# Antibody variants against a Providencia tetratricopeptide repeat protein

Target, a tetratricopeptide repeat protein from Providencia (possibly a single domain): MAQFYLAEMYFEGKGVSKNYSRAIEWYIKSANQGYADAQLELGYLYYYGDVIKQDKDKASELFKKACLNGIEDYDELCAEWR

Starting antibody Fv, numbered sequentially along each chain: VH: QVQLQESGAEVMKPGASVKISCKATGYNITSSPMEWVKQRPGHGLEWIGEIIPANGDTYYNEKFKGKATFTADTSSNTAYMQLSSLTSEDSAVYYCARKLRGVLYWGQGTTLTVSS VL: DIELTQSPATLSVTPGDSVSLSCRASQSIVYKLHWYQQKSHESPRLLIKYASFLASGIPSRFSGSGSGTDFTLSINSVETEDFGMYFCQQSDLYTTTFGGGTKLEIK

The two are predicted to dock like this:
């Protein structure tokens, strides 16, 4: 939870200077602890490739993890892993 | 099932105050922010502000500071918006909405009519 | 503050036409742009989240694209039930911003 919030602060530049590299480091730490929201967000980052090199295989892995960890309100996305 | 049920339509006189409720079922309101939105014909959707029920923090659009006040009662799983010093400009539909990872999930709306 | 500008304000079409609605952000929001449909006397209904991901139960004739500052909602072969208002929205940690809306109406 706290690591995810810190990542969001760096991503948006709220209370700190915007820093995508630091945001991604904190998203990774949070995702590695099984936090579904961080897994989802990191998945979007790899899917679109705007601020990190696109890797759709990695995005798919992260989306699957988020689904297995009970991400709310993503039934269509999660149907692939049923 | 996640659901937001707002209080019923209100007809008020200028100068009065009104308190609109937004009761959540299917989730705990402390898990995500609650947004408040105003809609008048011809004015689109206007963001009034949000409350974070877990700690009571509030954030207001400058336009609505002094007009709107947000509270939340976590024991009843209900958020509230009070509108003060009503004028005809306050006649609108008011929505509460759950903000989940930046996406909005809307209540049914409360119609407020302010007339003399 | 981030502003969202939708265009056109009104789009008049015949059922069966394909259309595109535009939303432009005043600064990059990466991919964090969401689309809603609102019919008369109803609350907004989520169509697309995170630029291109369809919400549950939304027909495949709806699609979203774009990133950064320029986003598009596309409706392939408009049906009579699609007429109404369309809004784009973004949120950061503390604030939420809406576009001015596009009215899709029958020609």
């Amino acid at each position: 939870m706290a690591q995810f919030y810190l990542a969001e602060m760096y991503f948006e530049g709220k209370g700190v200077s915007k820093n995508y590299s630091r945001a991604i480091e904190w998203y990774i730490k949070s995702a590695n602890q099984g936090y579904a929201d961080a897994q989802l967000e990191l998945g979007y980052l790899y899917y679109y490739g705007d601020v990190i090199k696109q890797d759709k295989d990695k995005a798919s892995e992260l989306f699957k993890k988020a689904c297995l960890n009970g991400i709310e309100d993503y039934d269509e996305l999660c149907a692939e892993w049923r | 099932q996640v659901q937001l049920q707002e209080s019923g339509a209100e007809v008020m006189k200028p100068g009065a105050s009104v308190k609109i409720s937004c009761k959540a079922t299917g989730y705990n309101i402390t898990s995500s922010p609650m947004e408040w939105v105003k809609q008048r014909p011809g004015h689109g959707l206007e963001w009034i502000g949000e409350i974070i029920p877990a700690n009571g923090d509030t954030y207001y659009n400058e336009k609505f500071k002094g007009k709107a006040t947000f509270t939340a009662d976590t024991s009843s799983n209900t958020a509230y918006m009070q509108l003060s010093s009503l004028t005809s400009e306050d006649s609108a539909v008011y929505y509460c909405a759950r903000k989940l990872r930046g996406v909005l999930y809307w209540g049914q709306g409360t119609t407020l009519t302010v007339s003399s | 503050d981030i502003e969202l500008t939708q265009s056109p304000a009104t789009l008049s079409v015949t059922p069966g036409d394909s259309v595109s609605l535009s939303c432009r952000a005043s600064q990059s929001i990466v991919y964090k742009l969401h689309w809603y449909q609102q019919k008369s006397h109803e609350s907004p209904r989520l169509l697309i989240k995170y630029a291109s991901f369809l919400a549950s139960g939304i027909p495949s004739r709806f699609s979203g694209s774009g990133s950064g500052t320029d986003f598009t909602l596309s409706i392939n072969s408009v049906e009579t039930e699609d007429f109404g208002m369309y809004f784009c929205q973004q949120s950061d940690l503390y604030t939420t911003t809406f576009g001015g809306g596009t009215k899709l109406e029958i020609k």

None of these binders has been made or tested, so every structure and binding effect is a computed prediction.

## 1. VL Y31V/A51W

Would VL Y31V/A51W be a step backward for this binder?

Result: Yes, predicted binding worsens sharply. In CDR-L1, VL Tyr31 hydrogen-bonds to target Glu41 and rests against Tyr44, Leu45 and Tyr48, while VL Ala51 in CDR-L2 only grazes target Tyr48. The variant cannot be placed reliably on the target. Valine lacks the ring and hydroxyl, and tryptophan may crowd the site, but either replacement could be responsible.

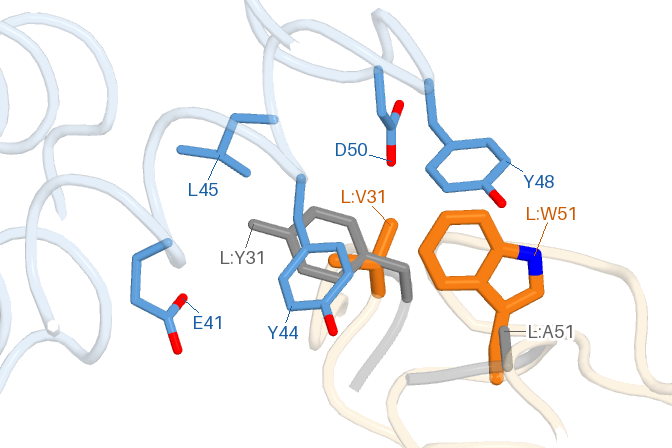
VL Y31V/A51W near target Glu41, Tyr44, Leu45 and Tyr48, with old side chains gray, new ones orange and target residues blue. These views use one predicted model apiece and draw its polar contacts as dashes; the text counts only contacts that most of the models share.

## 2. VL D92E

Imagine a binder that differs from the parent sequence only by VL D92E. How would its affinity compare?

Result: Predicted affinity is lower. VL Asp92 in CDR-L3 forms a salt bridge with target Lys14. The longer glutamate instead reaches target Lys18, Phe11 and Tyr20, and neighboring VL Leu93 loses target Glu8, Met9 and Glu12. In this setting, the new contacts apparently do not repay that loss.

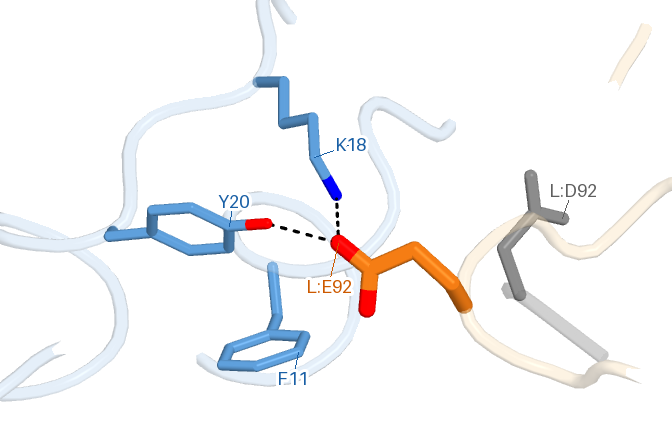
VL D92E with target Phe11, Lys18 and Tyr20, the old binder overlaid on the new pose.

## 3. VL K32R

Would leaving VL K32R off the panel mean missing a better binder?

Result: Yes, it is predicted to bind better and becomes the parent sequence. VL Lys32 in CDR-L1 pairs with target Glu8 and Glu41 and lies against Phe11. Arginine keeps these contacts, adding a salt bridge to target Glu12 and a hydrogen bond to Tyr27. Its broad guanidinium group probably suits this acidic cluster because it can serve several partners at once.

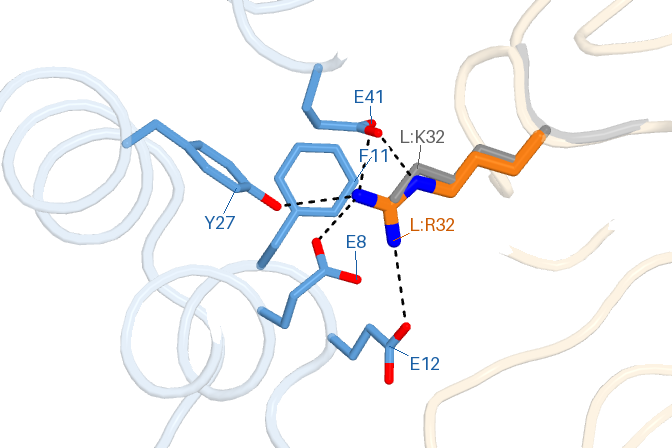
VL K32R among target Glu8, Phe11, Glu12, Tyr27 and Glu41.

## 4. VH R101N/V103I

Would the CDR-H3 pair VH R101N/V103I set the binder back?

Result: No, it is a predicted step forward, and both replacements join the parent sequence. VH Arg101 forms a salt bridge with target Asp37 and reaches Leu40, Ile71, Tyr74 and the Glu72 backbone. Asparagine just hydrogen-bonds to target Asp37 and touches Leu40. VH Ile103 brushes target Tyr74, where valine has no lasting contact. These sparser contacts do not explain the gain, and neither replacement can be credited alone.

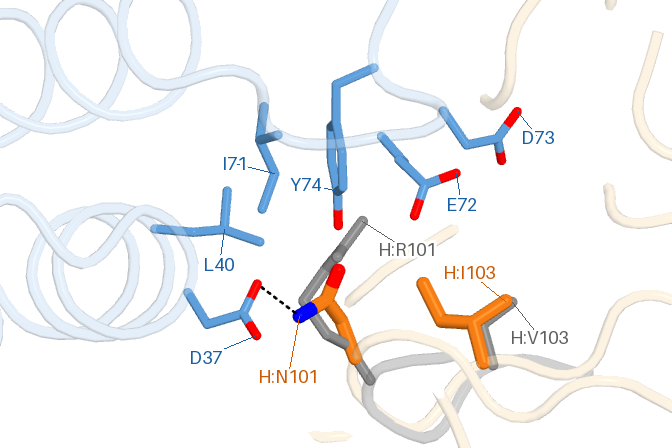
VH R101N/V103I near target Asp37, Leu40, Ile71, Glu72 and Tyr74.

## 5. VL Y50I

Suppose the only change is VL Y50I, in CDR-L2. How would affinity compare?

Result: Predicted affinity is roughly unchanged, so the parent sequence stays. Isoleucine gives up tyrosine's hydrogen bond to target Glu41 but still lies against Tyr44 and keeps the backbone hydrogen bond to Tyr48. Elsewhere, several contacts move from target Asp73 to Tyr74. A hydrophobic side chain seems sufficient here.

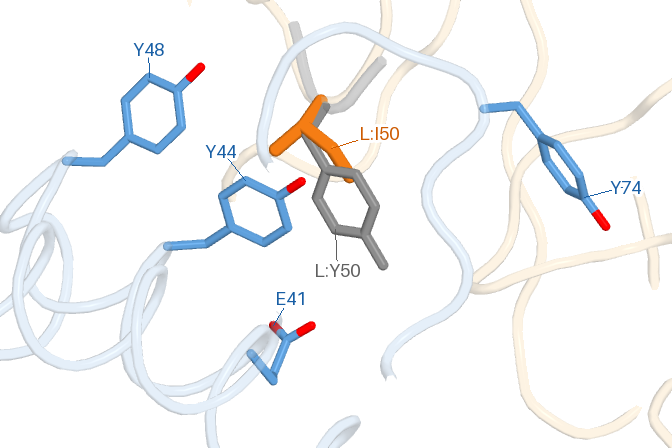
VL Y50I beside target Glu41, Tyr44 and Tyr48.

## 6. VH L100F/VL S91K

Would dropping VH L100F/VL S91K mean overlooking a better binder?

Result: No, drop it; predicted binding declines steeply. In CDR-H3, VH Phe100 trades leucine's contact with target Glu72 for Leu40 and Tyr74. In CDR-L3, VL Lys91 pairs with target Glu8 and Glu12, where serine has no stable partner. Hydrogen bonds from VH to target Asp37 and Asp73 disappear. The ring may displace its loop, or the lysine may compete with VL Arg32.

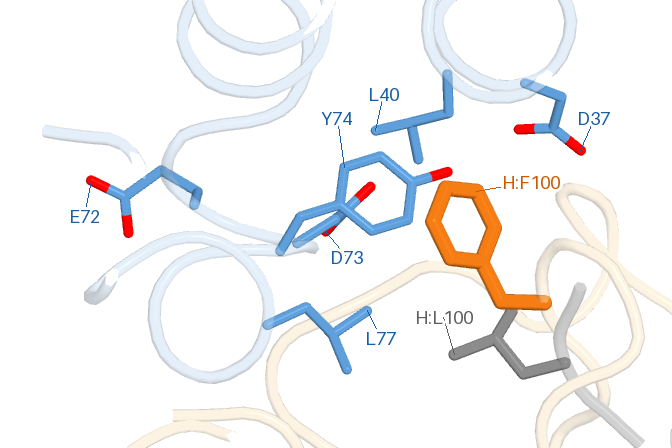
VH L100F near target Leu40, Glu72 and Tyr74.

## 7. VH L100V/VL V30S

Would VH L100V/VL V30S be a step backward?

Result: Yes, modelled binding worsens. VH Val100 loses leucine's contact with target Glu72 and only skims Asp73 and Tyr74. In CDR-L1, VL Val30 sits against target Phe11, Tyr20 and Asp50; serine keeps Phe11 and hydrogen-bonds to Asp50 but loses Tyr20. Both replacements remove nonpolar surface, which may loosen the fit.

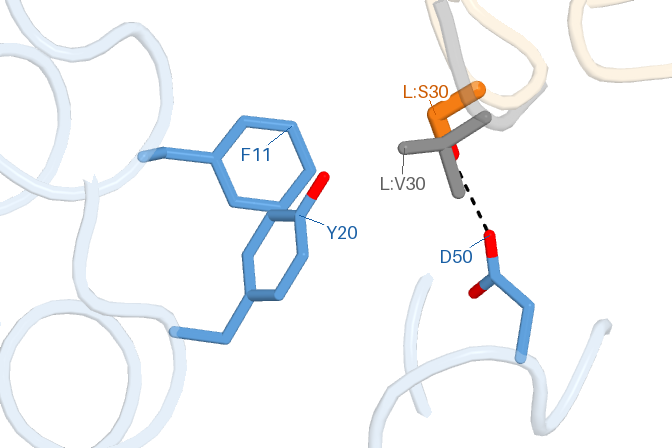
VL V30S beside target Phe11, Tyr20 and Asp50.

## 8. VL R32P/D92R

Picture the parent sequence with VL R32P/D92R. Where would its affinity stand?

Result: Predicted affinity is far lower. VL Pro32 hardly reaches target Glu41. VL Arg92 takes over the former arginine's links to target Glu8, Glu12, Glu41, Phe11 and Tyr27, giving up aspartate's salt bridge to Lys14. The binder shifts, and CDR-H3 loses contacts with target Asp37, Glu72 and Asp73. Reaching the acidic cluster from another loop may pull the binder out of position, and proline may distort CDR-L1.

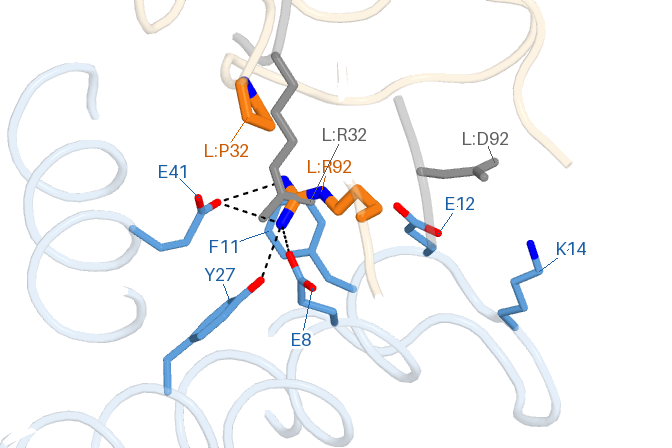
VL R32P/D92R with target Glu8, Glu12, Lys14, Tyr27 and Glu41.

## 9. VL Y31D/R32L

Would skipping VL Y31D/R32L cost us a better binder?

Result: No, predicted binding falls sharply. No dependable pose emerges, so the new contacts are unknown. Aspartate replaces the ring that covers target Tyr44, Leu45 and Tyr48, while leucine cannot form arginine's salt bridges. Together they make CDR-L1 more negative, which probably suits this acidic surface poorly.

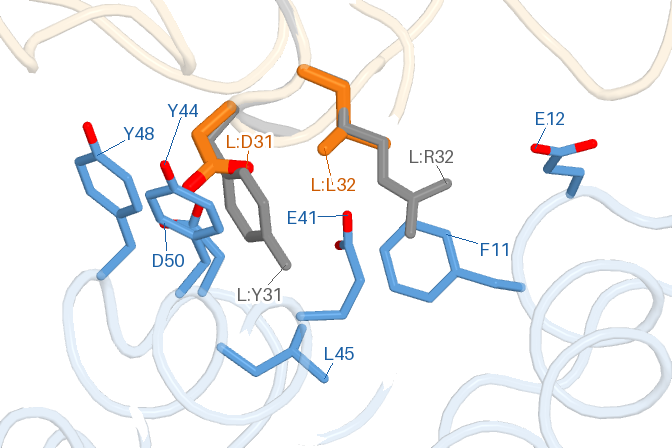
VL Y31D/R32L overlaid on the earlier design's pose, near target Glu12, Glu41, Tyr44 and Tyr48.

## 10. VL V30S/Y94R

Would VL V30S/Y94R move this binder backward?

Result: Yes, predicted binding is much worse. VL Ser30 again gains a hydrogen bond to target Asp50 and loses Tyr20. In CDR-L3, VL Tyr94 lightly touches target Lys14, whereas arginine finds no steady partner and might be repelled by that lysine. Hydrogen bonds to target Asp37 and Asp73 also vanish. The local changes alone do not explain so large a drop.

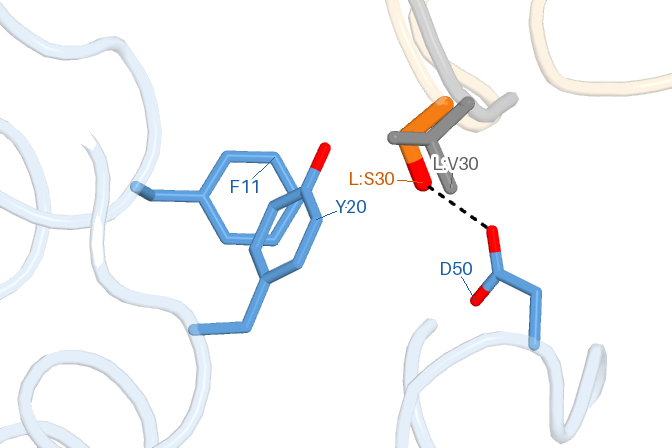
VL V30S with target Phe11, Tyr20 and Asp50.

## 11. VH R98Q/VL Y94I

Imagine changing only VH R98Q/VL Y94I. How would affinity compare?

Result: Computed affinity is lower. VH Arg98, at the base of CDR-H3, forms a salt bridge with target Glu72; neutral glutamine hydrogen-bonds to Tyr74 instead. VL Ile94 loses the light touch on target Lys14, and nearby contacts with VH move from target Asp73 to Tyr74. Losing the charge pair is a plausible cause, though it is not isolated.

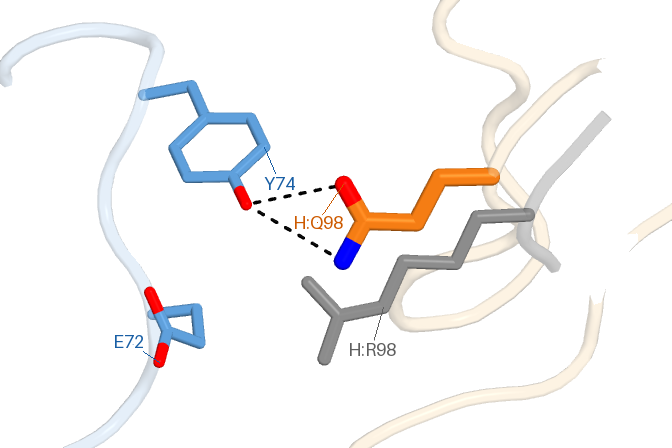
VH R98Q near target Glu72 and Tyr74.

## 12. VH Y105F/VL Y94H

Would omitting VH Y105F/VL Y94H mean missing a better binder?

Result: No, predicted binding declines. In CDR-H3, VH Phe105 still lies against target Asp73 but lacks the hydroxyl to hydrogen-bond with it. Framework residue VL Lys49 also loses its bonds to that aspartate. VL His94 gains a hydrogen bond to target Tyr5, and VH Arg98 a salt bridge to target Asp73, apparently without making up the difference.

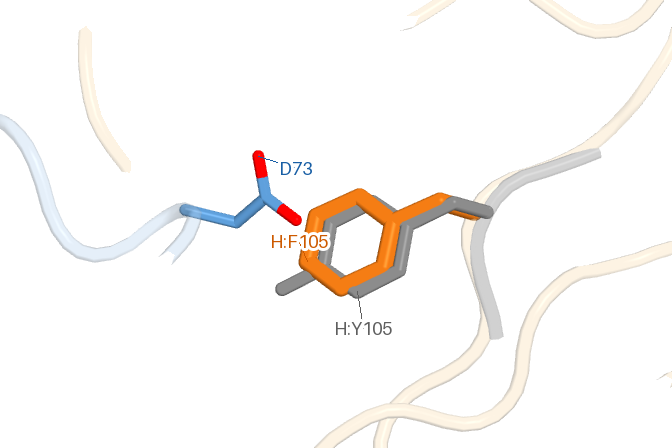
VH Y105F beside target Asp73.

## 13. VH D57E

Would VH D57E be a step backward?

Result: No, in the prediction it is more like standing still, and the parent sequence is retained. Neither aspartate nor glutamate at this CDR-H2 position keeps contact with the target, so the extra length probably has nothing to act on.

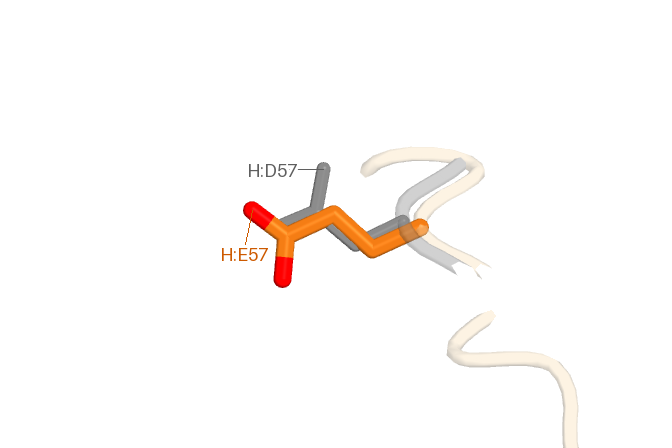
VH D57E, with no target residue close enough to draw.

## 14. VL D92E/T95S

Consider a version that differs only by VL D92E/T95S. How would its affinity compare?

Result: Predicted affinity is higher, and this variant becomes the parent sequence. VL Glu92 keeps the salt bridge to target Lys14, though it remains near the like-charged Glu12. VL Ser95, also in CDR-L3, grazes target Lys14, where threonine has no steady contact. Unlike in variant 2, the glutamate does not move to target Lys18. Serine or the replacements adopted since then may account for that difference, but the contacts do not clearly explain the gain.

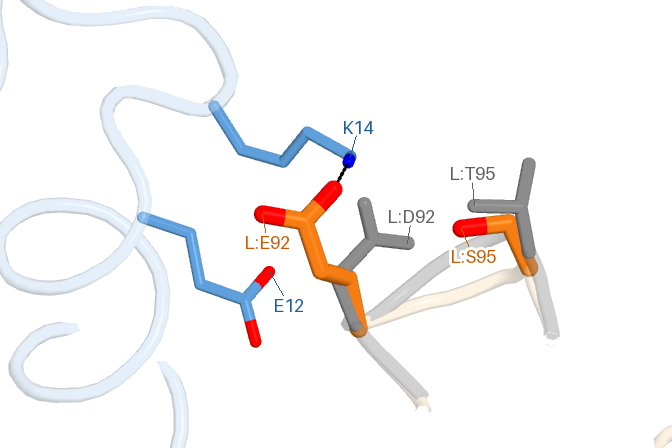
VL D92E/T95S beside target Glu12 and Lys14.

## 15. VH D57E

With this new parent sequence, would passing over VH D57E mean missing a better binder?

Result: No, it is predicted to bind about the same and is not adopted. Both acidic side chains again stay clear of the target.

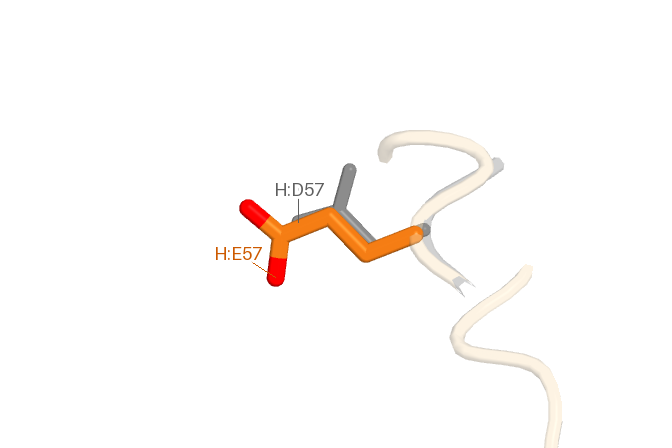
VH D57E in the updated parent sequence, with no target residue near enough to show.

## 16. VH N101F/VL L93I

Would VH N101F/VL L93I be a setback?

Result: Yes, a large one in the prediction. VH Phe101 spreads over target Asp37, Leu40, Ile71 and Tyr74 but cannot make asparagine's hydrogen bond to Asp37. In CDR-L3, VL Ile93 keeps leucine's contacts with target Glu8, Met9 and Glu12 while losing Tyr5. Covering a carboxylate with a nonpolar ring may be costly, and isoleucine's different branching may also contribute.

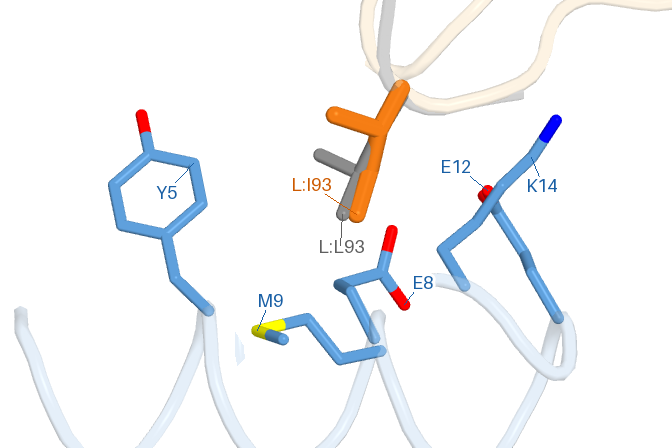
VL L93I against target Tyr5, Glu8, Met9 and Glu12.

## 17. VH Y105H/VL L93F

Suppose the parent sequence carries VH Y105H/VL L93F. How would affinity compare?

Result: Expected affinity is far lower. VH His105 scarcely reaches target Asp73, losing tyrosine's hydrogen bond. VL Phe93 leaves leucine's site on the target helix bearing Tyr5, Glu8, Met9 and Glu12 and lies against Lys18 instead. The binder shifts, losing contacts with target Phe11, Asp37 and Glu72. The ring may be too bulky for that site, though the histidine could share the blame.

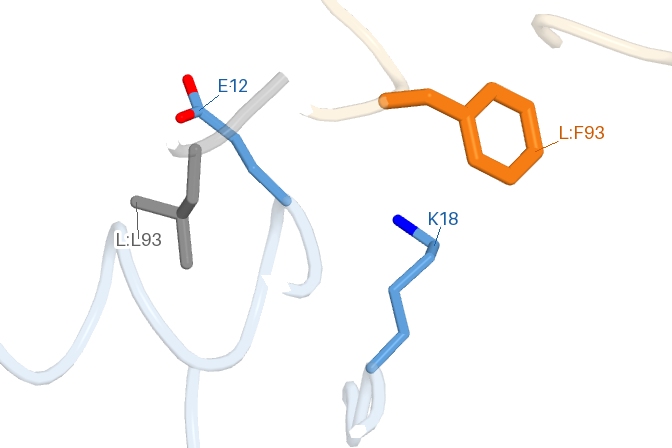
VL L93F with target Glu12 and Lys18, the old binder overlaid on the new pose.

## 18. VL S28D/V30S

Would leaving out VL S28D/V30S mean missing a better binder?

Result: No, predicted binding declines sharply. In CDR-L1, VL Asp28 exchanges serine's faint contact with target Lys18 for an equally faint one with Tyr20. VL Ser30 keeps only target Phe11. The pose moves, and VL Tyr31 loses its hydrogen bond to target Glu41. Lost nonpolar contact and added negative charge on an acidic target may both matter.

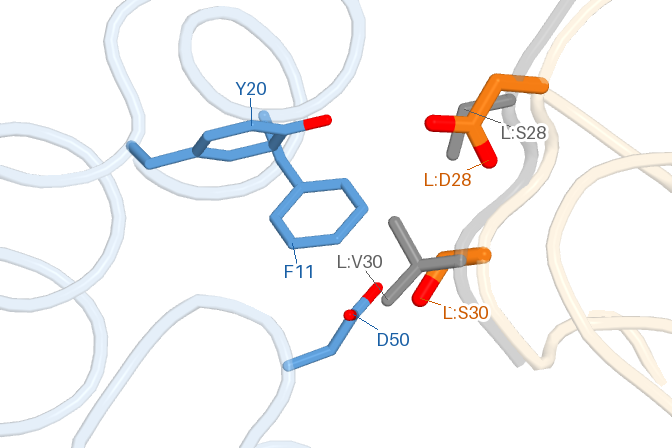
VL S28D/V30S near target Phe11, Tyr20 and Asp50.

## What this target wants from a binder

The best design carries VH R101N/V103I and VL K32R/D92E/T95S. It is predicted to bind far better than the starting antibody, with a confidently modelled interface.

Final sequence: VH: QVQLQESGAEVMKPGASVKISCKATGYNITSSPMEWVKQRPGHGLEWIGEIIPANGDTYYNEKFKGKATFTADTSSNTAYMQLSSLTSEDSAVYYCARKLNGILYWGQGTTLTVSS VL: DIELTQSPATLSVTPGDSVSLSCRASQSIVYRLHWYQQKSHESPRLLIKYASFLASGIPSRFSGSGSGTDFTLSINSVETEDFGMYFCQQSELYSTTFGGGTKLEIK

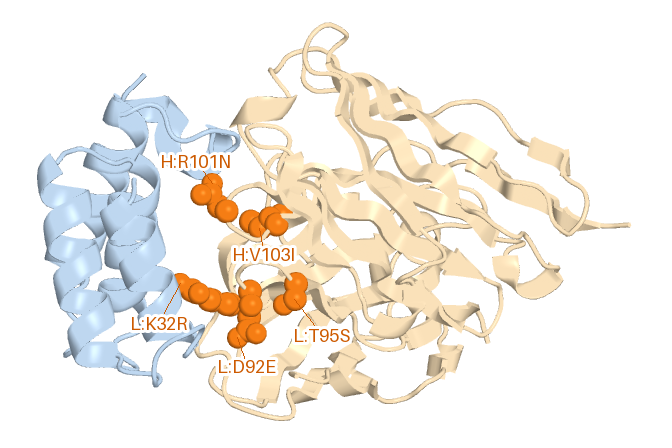
The whole final complex, with the target pale blue, the binder pale orange and side chains that differ from the start shown as orange spheres.

The predictions most clearly favor arginine at VL 32, facing target Glu8, Glu12 and Glu41. Beside it, VL Tyr31, Tyr50 and Phe53 cover the tyrosine-rich patch around target Tyr44 and Tyr48, with isoleucine tolerated at VL 50.

Other preferences rest largely on paired replacements and are less certain. The predictions favor compact hydrophobic residues at VL Val30 and Leu93, and an acid at VL 92 for target Lys14, with glutamate helping only in the later variant that includes VL Ser95. In VH, they favor Arg98 and Leu100 against target Glu72, polar Asn101 against Asp37, and Tyr105 against Asp73.

The predictions argue against stripping CDR-L1 of its ring, positive charge or nonpolar surface. Variants with phenylalanine at VH 100, VH 101 or VL 93 also fare poorly, as do those adding positive charge to CDR-L3. New contacts appear to be worth little when they displace the ones that hold both chains in position.